Side-chain replacements in a minibinder against a phage deaminase domain

The target was a cytidine and deoxycytidylate deaminase domain containing protein from an uncultured Caudovirales phage, modelled with this sequence: MLGVFQNLNRYLASAPHLPLDDRDRAMLQKAATLAAKSDLRWKVGAIIYDSRAEYGKAVNVSKTHPFYHKWHKLTTHLHAEAGALIKALRHECFYEHSHMRIAVARLDRTGKHAISYPCDHCFAMLQASRVYEYICYDKLGMPVRIDTSRLL

The starting design was a three-helix minibinder of 94 residues: MTKEEAKERAGKKYEKDIEMLENMIEIAELRVEKVKKPKIKKRNEEDLDRRKSLKEVNEAVLELIKAENKEEYEEKLKKLEEKIKKFEEKIKKL

Here is the predicted structure of the unmutated complex.
């Protein structure tokens, strides 16, 4: 029931935190390396992938995009999750697979890992695109894997 | 909060949810269009159909919220019940 417009924080108490495999850890680290390249004060990197391929990767930028504006009407930025998804939507194999993962990394001002859960707008957009597994940093900067497919 | 204020807030919430369902339908239409494999394409068509049915339910709720008299309310409630039944039939197949 009703994953539309729910934020990922609401699922933390009810969703199992699954172990990360080696690929998840590598993708989260790669997302963190991407985040460091952002010109913005809040540095975020994102990669959409599965066991076979990477489908899109991006950093947050201070540009708008017509696709993302449909999900976040007041934004002045293109979030890394949205940039990654825009690229993944061009990949033919993205549409053929059942479950996709997204690795999202954020760096604080000192370059340390910070909480990186997608915002409500990005979460809704990702859910609509069947991106159900989220590899992020929690409030303590620790890696977590959350599978939202069982909550639908 | 007044009765009229609560009705207005509920209506705006459903309008926002309908807009998001339109976005979800657009993605689901893309997923149907882009897939060539018949089995996956059929699965994506069923997903699109479920999203459209859910939008219809939300539209029926918005119409019920807008009802201005008892006769209109009863008519809109009947339509809402029909849309819910159709949606429930579609999710039973999952």
């Amino acid at each position: 029931m009703l994953g539309v417009f729910q934020n990922l924080n609401r699922y933390l108490a009810s969703a199992p935190h699954l172990p990360l495999d080696d690929r998840d850890r590598a993708m989260l680290q790669k997302a963190a390396t991407l985040a460091a390249k952002s010109d913005l004060r809040w540095k975020v990197g994102a990669i959409i992938y599965d066991s076979r391929a990477e489908y899109g990767k991006a950093v947050n930028v201070s540009k708008t995009h017509p696709f993302y504006h449909k999900w976040h009407k007041l934004t002045t930025h293109l979030h890394a999750e949205a940039g990654a998804l825009i690229k993944a939507l061009r990949h033919e194999c993205f549409y053929e697979h059942s479950h996709m993962r997204i690795a999202v990394a954020r760096l604080d001002r000192t370059g340390k890992h910070a909480i990186s859960y997608p915002c409500d707008h990005c979460f809704a957009m990702l859910q609509a695109s069947r991106v159900y597994e989220y590899i992020c940093y929690d409030k303590l900067g620790m890696p977590v894997r959350i599978d939202t497919s069982r909550l639908l | 909060m007044t009765k009229e204020e609560a009705k207005e807030r509920a209506g705006k919430k459903y309008e926002k949810d309908i807009e998001m369902l339109e976005n979800m339908i657009e993605i689901a239409e893309l997923r149907v269009e882009k897939v060539k494999k018949p089995k996956i394409k059929k699965r994506n068509e069923e997903d699109l159909d479920r999203r459209k049915s859910l939008k219809e339910v939300n539209e029926a709720v918005l119409e019920l919220i807008k009802a201005e008299n008892k006769e209109e309310y009863e008519e809109k409630l009947k339509k809402l019940e029909e849309k819910i039944k159709k949606f429930e039939e579609k999710i039973k197949k999952l």

In the starting model, the binder's first helix lay across a hydrophobic patch formed by target Phe67, Trp71 and Ala128, with Lys70 at its edge. The following loop met target Glu92, Tyr95 and Glu96, and the second helix passed target Arg130. All structures described here, and all gains, losses and ties, were estimated by computation rather than measured. Each variant was made from the best design so far, called the working design, and compared with it.

1. K16L/I27K/K34R/K37F altered the first helix and the loop. Binder Ile27 had rested on target Phe67, Trp71 and Ala128, Lys34 on Tyr95, and Lys37 had paired with Glu96; Lys16 had no regular partner. Predicted binding was reduced, and the variant was discarded. No reliable complex emerged. Placing a charge in the hydrophobic patch was a likely cause, although the other replacements may have contributed.

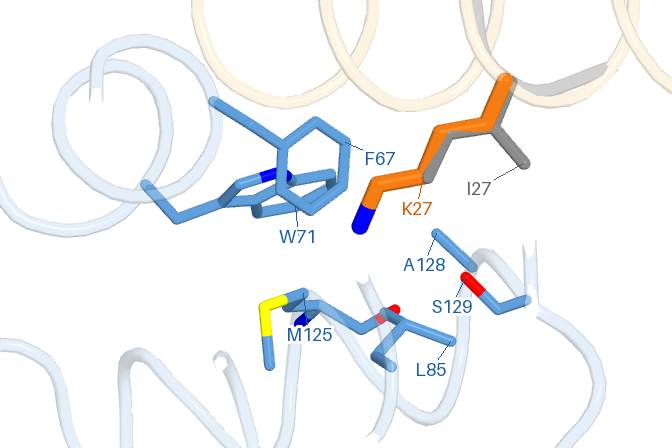
I27K, with the old side chain gray, the new one orange and target residues, including Phe67, Trp71 and Ala128, blue. Here and below, any dashes link polar atoms that lie close in one sampled model; the description keeps to bonds found in a majority of the models.

2. E26R/I27P replaced binder Glu26, which formed a salt bridge with target Lys70, and Ile27 on the hydrophobic patch. The pair was predicted to be harmful, so the starting design remained. The binder could not be placed with confidence. Arginine would face a like charge, and proline tends to disrupt a helix, so either could have been responsible.

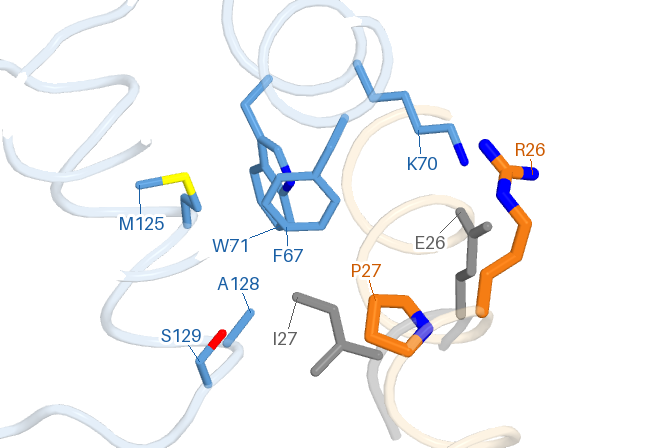
I27P and E26R beside target Phe67, Lys70, Trp71 and Ala128.

3. V57A/L94Q changed binder Val57 in the second helix and Leu94 at the C terminus, neither of which consistently touched the target. Predicted binding was improved, and this became the working design. Neither new side chain made a lasting contact at this stage, so the interface did not explain the gain.

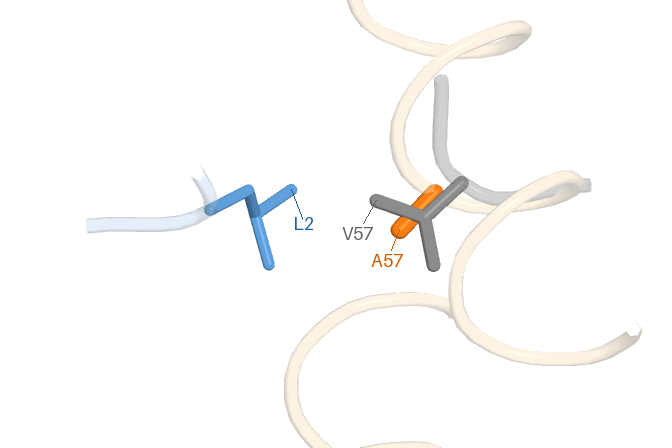
V57A, shown with target Leu2.

4. K34M/K37Y/L80W/E88L removed the binder lysines that lay against target Tyr95 and Glu96, together with two third-helix residues outside the interface. The combination was computed to be strongly unfavorable and was dropped. It gave no dependable binding geometry. Loss of the salt bridge from Lys37 to target Glu96 may have mattered, or the bulky tryptophan may have disturbed the binder's own packing.

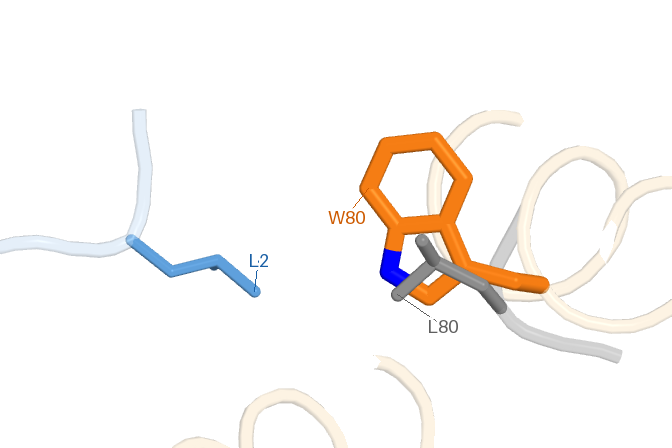
L80W, shown with target Leu2.

5. N23F/K34F/A57V/E88L introduced four hydrophobic side chains. Binder Asn23 had hydrogen-bonded to the backbone of target Lys70 and touched Trp71, while Lys34 lay on Tyr95; Ala57 and Glu88 lacked stable contacts. Predicted affinity was much lower, and the working design stood. The binder's placement was uncertain. Crowding by the aromatic rings was plausible, but the variant also reversed part of variant 3.

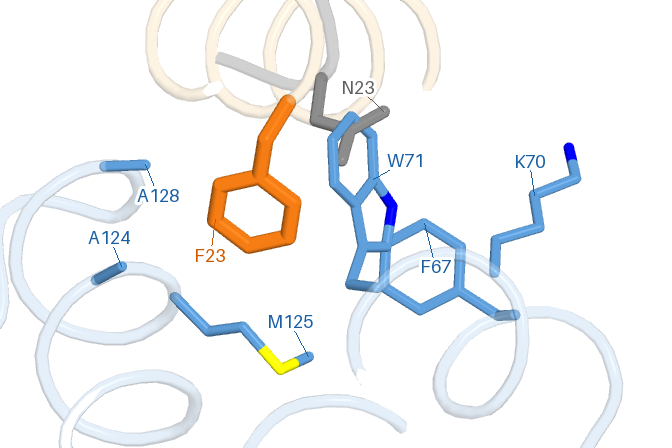
N23F near target Phe67, Lys70 and Trp71.

6. L21M/R43E/I91K made one replacement in each helix. Binder Arg43 had sat close to the similarly charged target Arg130, whereas Leu21 and Ile91 had no persistent partners. The set was predicted to be beneficial and was carried forward. Met21 grazed target Leu2 and Phe5, Glu43 grazed Arg130, and Lys91 just reached Met1. Binder Ile27 gained contact with target Ser129, while Lys37 lost its salt bridge. Relief of repulsion at Arg130 was the simplest explanation, though R43E was not tested alone.

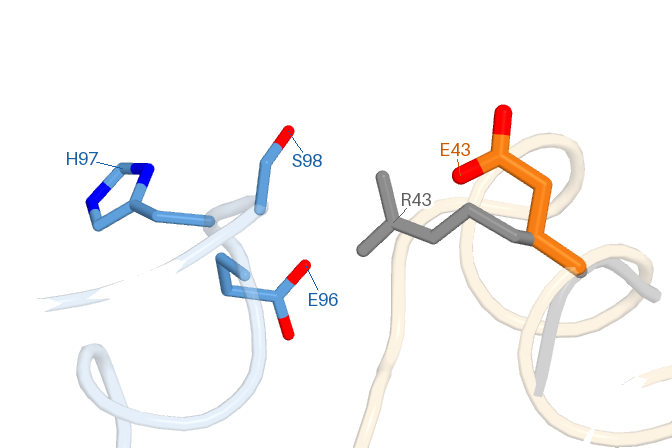
R43E with target Glu96, His97 and Ser98.

7. M21Q/K36R replaced binder Met21, in glancing contact with target Leu2 and Phe5, and Lys36, which made a salt bridge to target Glu92 and a backbone hydrogen bond to Glu96. Predicted binding was essentially unchanged, and the variant was not adopted. Gln21 had no regular contact, and Arg36 only brushed Glu96, suggesting that the Glu92 salt bridge was dispensable.

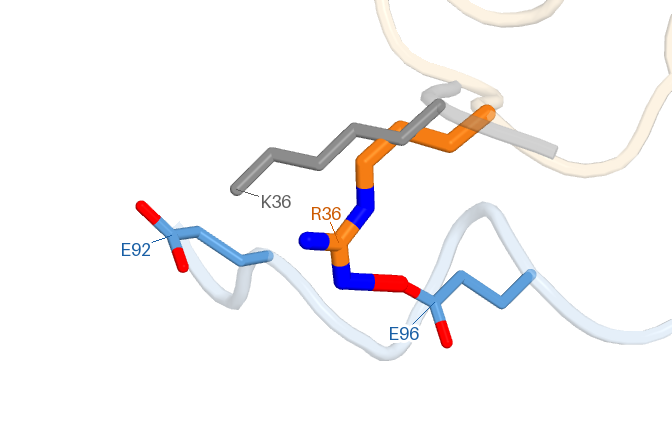
K36R beside target Glu92 and Glu96.

8. M20L/N23D altered adjacent turns of the first helix. Binder Met20 had lain against target Phe5 and Trp71, and Asn23 against Lys70 and Trp71. The pair was predicted to be highly deleterious and was rejected. No well-defined complex resulted. Branched leucine might have fitted poorly where flexible methionine had served, or aspartate might have been costly to bury beside the target's backbone and tryptophan ring.

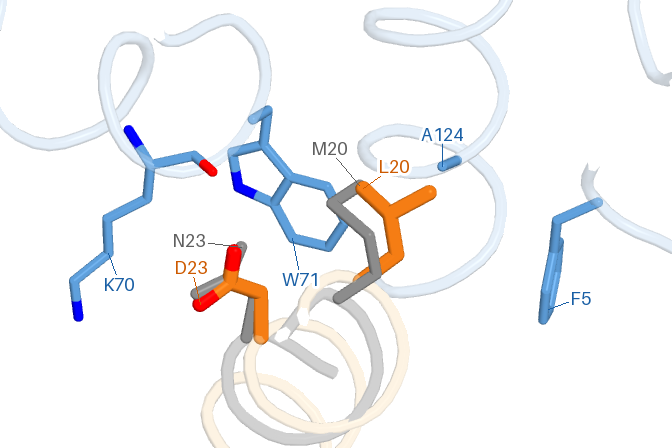
M20L and N23D with target Phe5, Lys70, Trp71 and Ala124.

9. N23R/N58L exchanged binder Asn23, with its hydrogen bond to the target Lys70 backbone, and Asn58, which had no consistent contact. Predicted affinity was lower, so neither was kept. Arg23 still lay on Lys70 and Trp71, but without the hydrogen bond. Binder Glu26 lost its salt bridge and Leu30 left target Tyr95, while new contacts formed with target Phe5 and Gln127. The added positive charge may have disturbed the pairing at Lys70.

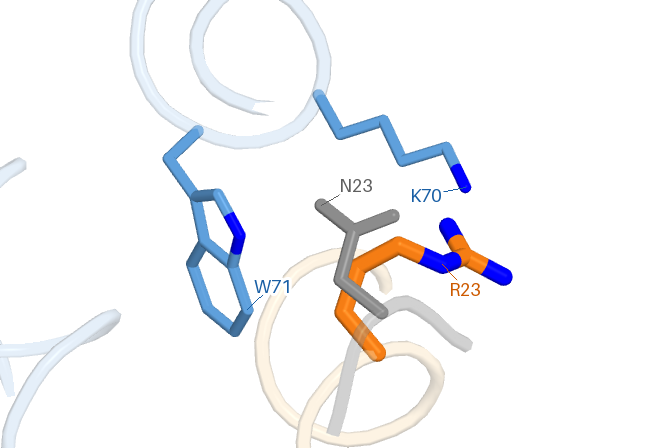
N23R beside target Lys70 and Trp71.

10. V61A/I65V shortened two side chains in the binder's second helix, neither regularly in contact with the target. The change was predicted to be neutral, and the working design was retained. Ala61 lightly touched target Leu2, and binder Met21 settled against Phe5. Modest trimming here was apparently tolerated.

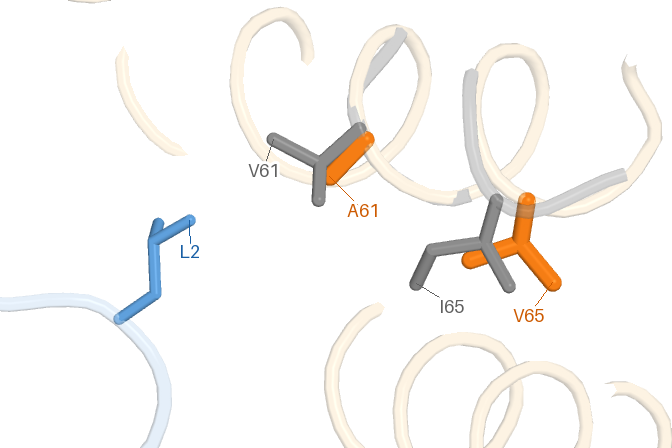
V61A and I65V, shown with target Leu2.

11. M20F/N23A enlarged the binder residue lying on target Phe5 and Trp71 and shortened the one bonded to the Lys70 backbone. Predicted binding was greatly reduced, and the variant was set aside. It had no trustworthy placement. As in variant 8, positions 20 and 23 changed together, so a poor fit of the rigid ring at position 20 was only one possible cause.

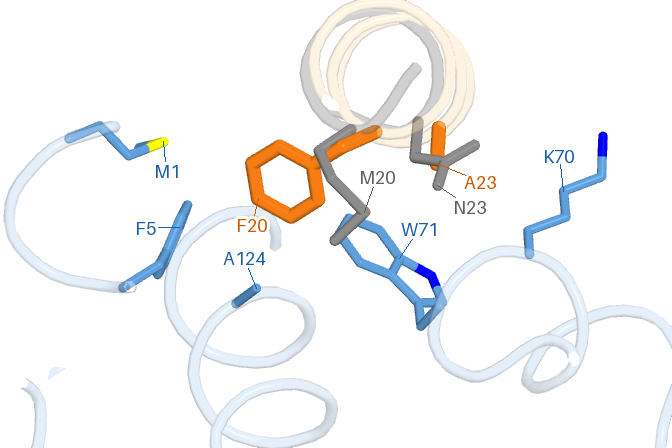
M20F and N23A near target Phe5, Lys70 and Trp71.

12. K36F/E43K/V61L replaced binder Lys36, the partner of target Glu92 and Glu96, Glu43 at the edge of target Arg130, and the noncontacting Val61. This variant was computed to be unfavorable and was not retained. None of the new residues engaged the target steadily, although binder Lys37 recovered its salt bridge to Glu96. Restoring positive charge near Arg130 may have hurt, consistent with variant 6, as may losing the loop contacts at position 36.

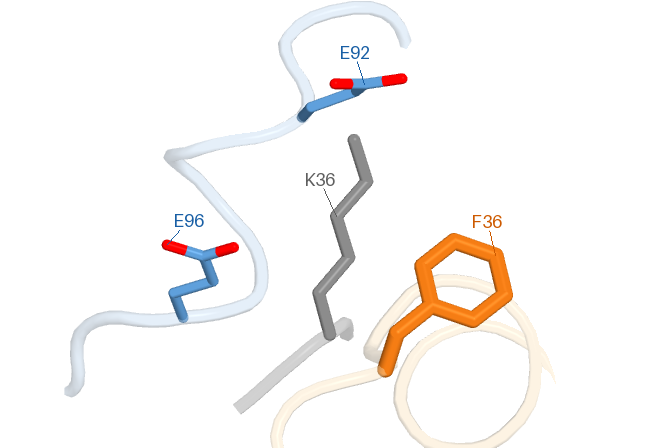
K36F with target Glu92 and Glu96.

13. D17L/V35H/K36H/R51N spanned the interface. Binder Asp17 had brushed target Phe5, Val35 had rested on Tyr95, Lys36 had engaged Glu92 and Glu96, and Arg51 had hydrogen-bonded to the Ala128 backbone. The set was predicted to be very harmful and was discarded. The binding mode could not be resolved. Asparagine was probably too short to stand in for arginine, but no single cause could be assigned.

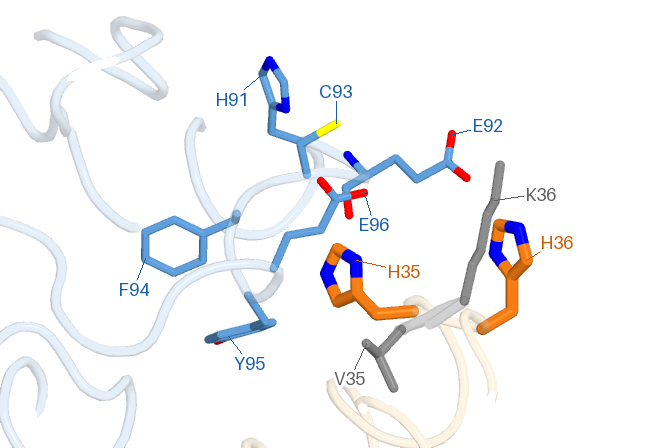
V35H and K36H beside target residues His91 through Glu96.

14. M21L/V35A/N44D changed binder Met21 near target Leu2 and Phe5, Val35 on Tyr95, and Asn44, which hydrogen-bonded to Arg130. Predicted affinity was about the same, leaving the working design in place. Asp44 formed a salt bridge with Arg130, Leu21 grazed Phe5, and Ala35 no longer reached Tyr95. Elsewhere, packing was gained at target Phe5, Gln6 and His121, and some was lost at Trp71, Tyr95 and Glu96. These effects may have cancelled.

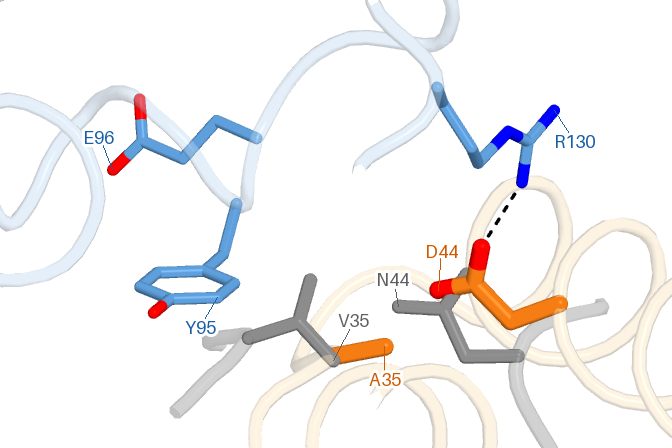
N44D and V35A with target Tyr95, Glu96 and Arg130.

15. K34L/K37W/I40Y/A57R centered on the loop. Binder Lys34 had touched target Tyr95, and Lys37 and Ile40 had touched Glu96, with Lys37 also near the positive target Arg52; Ala57 had no regular partner. Predicted binding was sharply reduced, and the variant was dropped. No convincing complex formed in the model. Any relief of repulsion was perhaps outweighed by aromatic bulk around Glu96, in keeping with variants 1 and 4.

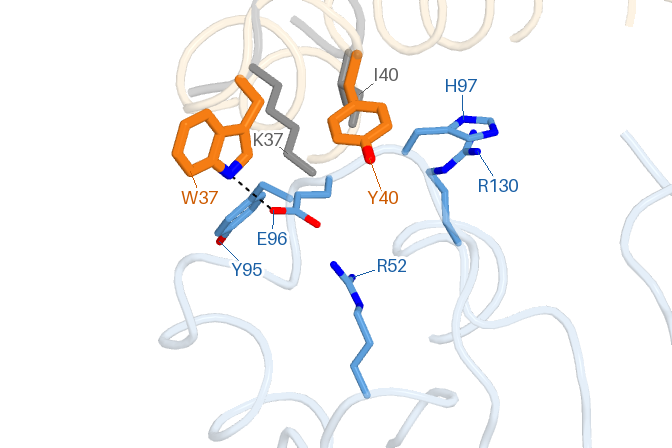
I40Y and K37W near target Arg52, Tyr95, Glu96 and Arg130.

16. K16H/M21L/N23G/F87Y altered the first and third helices. Binder Lys16 had lacked a stable contact, Met21 had grazed target Leu2 and Phe5, Asn23 had engaged Lys70 and Trp71, and Phe87 had rested on Met1. Predicted affinity was much higher, and this became the working design. His16 hydrogen-bonded to target Asp120 and Leu21 lay against Phe5, while Gly23 only brushed Trp71 and Tyr87 skimmed Met1, Leu151 and Leu152. Binder Lys13 and Tyr14 gained contact with target Gln6, and Asp17 with Gly3, as some packing at Trp71, Tyr95 and Ser129 was lost. Removing the side chain at position 23 may have let the helix settle toward the target's N terminus. That would fit the losses seen with larger residues there, but no variant isolated it.

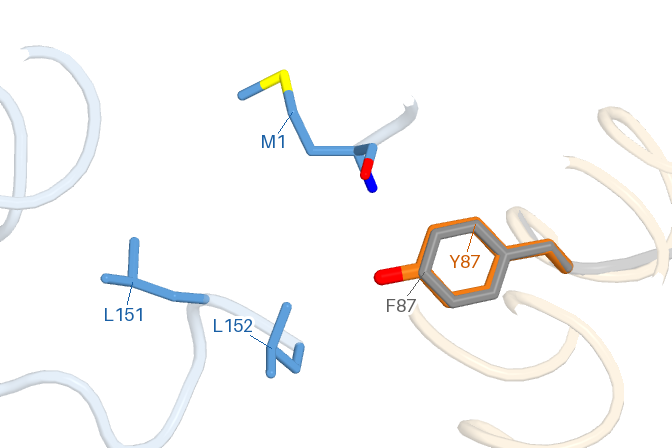
F87Y with target Met1, Leu151 and Leu152.

17. K13L/Y14D/N44E replaced binder Lys13 and Tyr14, both against target Gln6, and Asn44, now in marginal contact with Arg130. The combination was predicted to be strongly deleterious and was rejected. Leu13 met target Met1, Asp14 had no lasting partner, and Glu44 paired with Arg130. The binder shifted: His16 moved from target Asp120 to Trp71, and Asp17 lost its contacts with Gly3 and the Val4 backbone. Disruption around the target's N terminus was the likelier cause, since an acid at position 44 had been tolerated in variant 14.

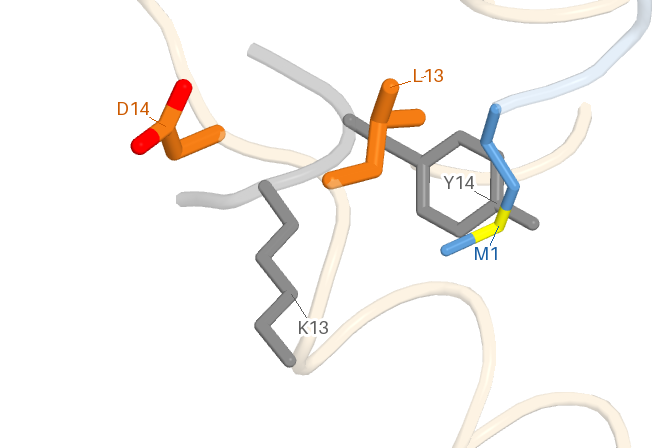
Y14D and K13L, shown with target Met1.

The best design was variant 16, whose predicted binding was greatly improved over the start. It carried K16H/N23G/R43E/V57A/F87Y/I91K/L94Q, with position 21 restored to leucine.

Its sequence was: MTKEEAKERAGKKYEHDIEMLEGMIEIAELRVEKVKKPKIKKENEEDLDRRKSLKEANEAVLELIKAENKEEYEEKLKKLEEKIKKYEEKKKKQ

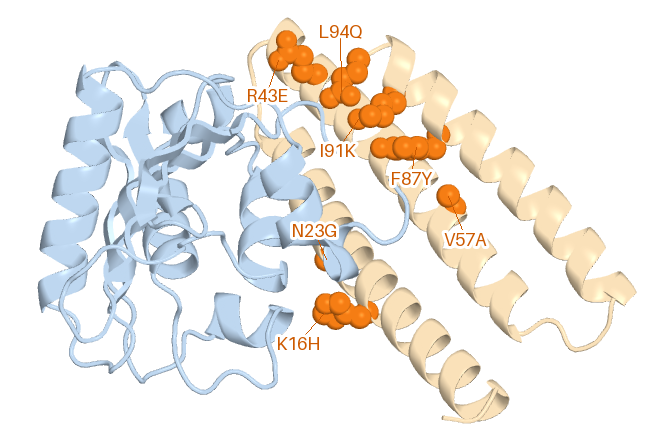
The final complex, with the target pale blue, the binder pale orange and side chains that differ from the start as orange spheres.

The predictions favored a nonpolar center on the binder's first helix. Met20, Leu21 and Met24 gathered on target Phe5, and Ile27 covered Trp71, Met125 and Ala128. Polar partners flanked this center: binder His16 bonded to target Asp120, Asp17 to the backbone of Val4 through Gln6, and Glu26 to Lys70, while Lys13 and Tyr14 lay against Gln6. Glycine occupied position 23, although its individual contribution remained unknown.

Near target Arg130, the models favored acidic side chains, with binder Glu43 and Asp47 forming salt bridges. Binder Arg31, Lys34 and Val35 held target Tyr95, and Lys37 and Ile40 held Glu96. Long polar side chains at binder positions 50, 51, 91 and 94 reached the target backbone, while the aliphatic Leu54, Val61 and Ile84 covered target Met1 and Leu2.

The predictions disfavored variants with lysine or proline at binder position 27, leucine or phenylalanine at 20, positive charge at 43, aromatic or other hydrophobic replacements for the lysines at 34, 36 and 37, or loss of Lys13 and Tyr14. Because every variant combined replacements, these preferences applied more securely to the combinations than to any single residue.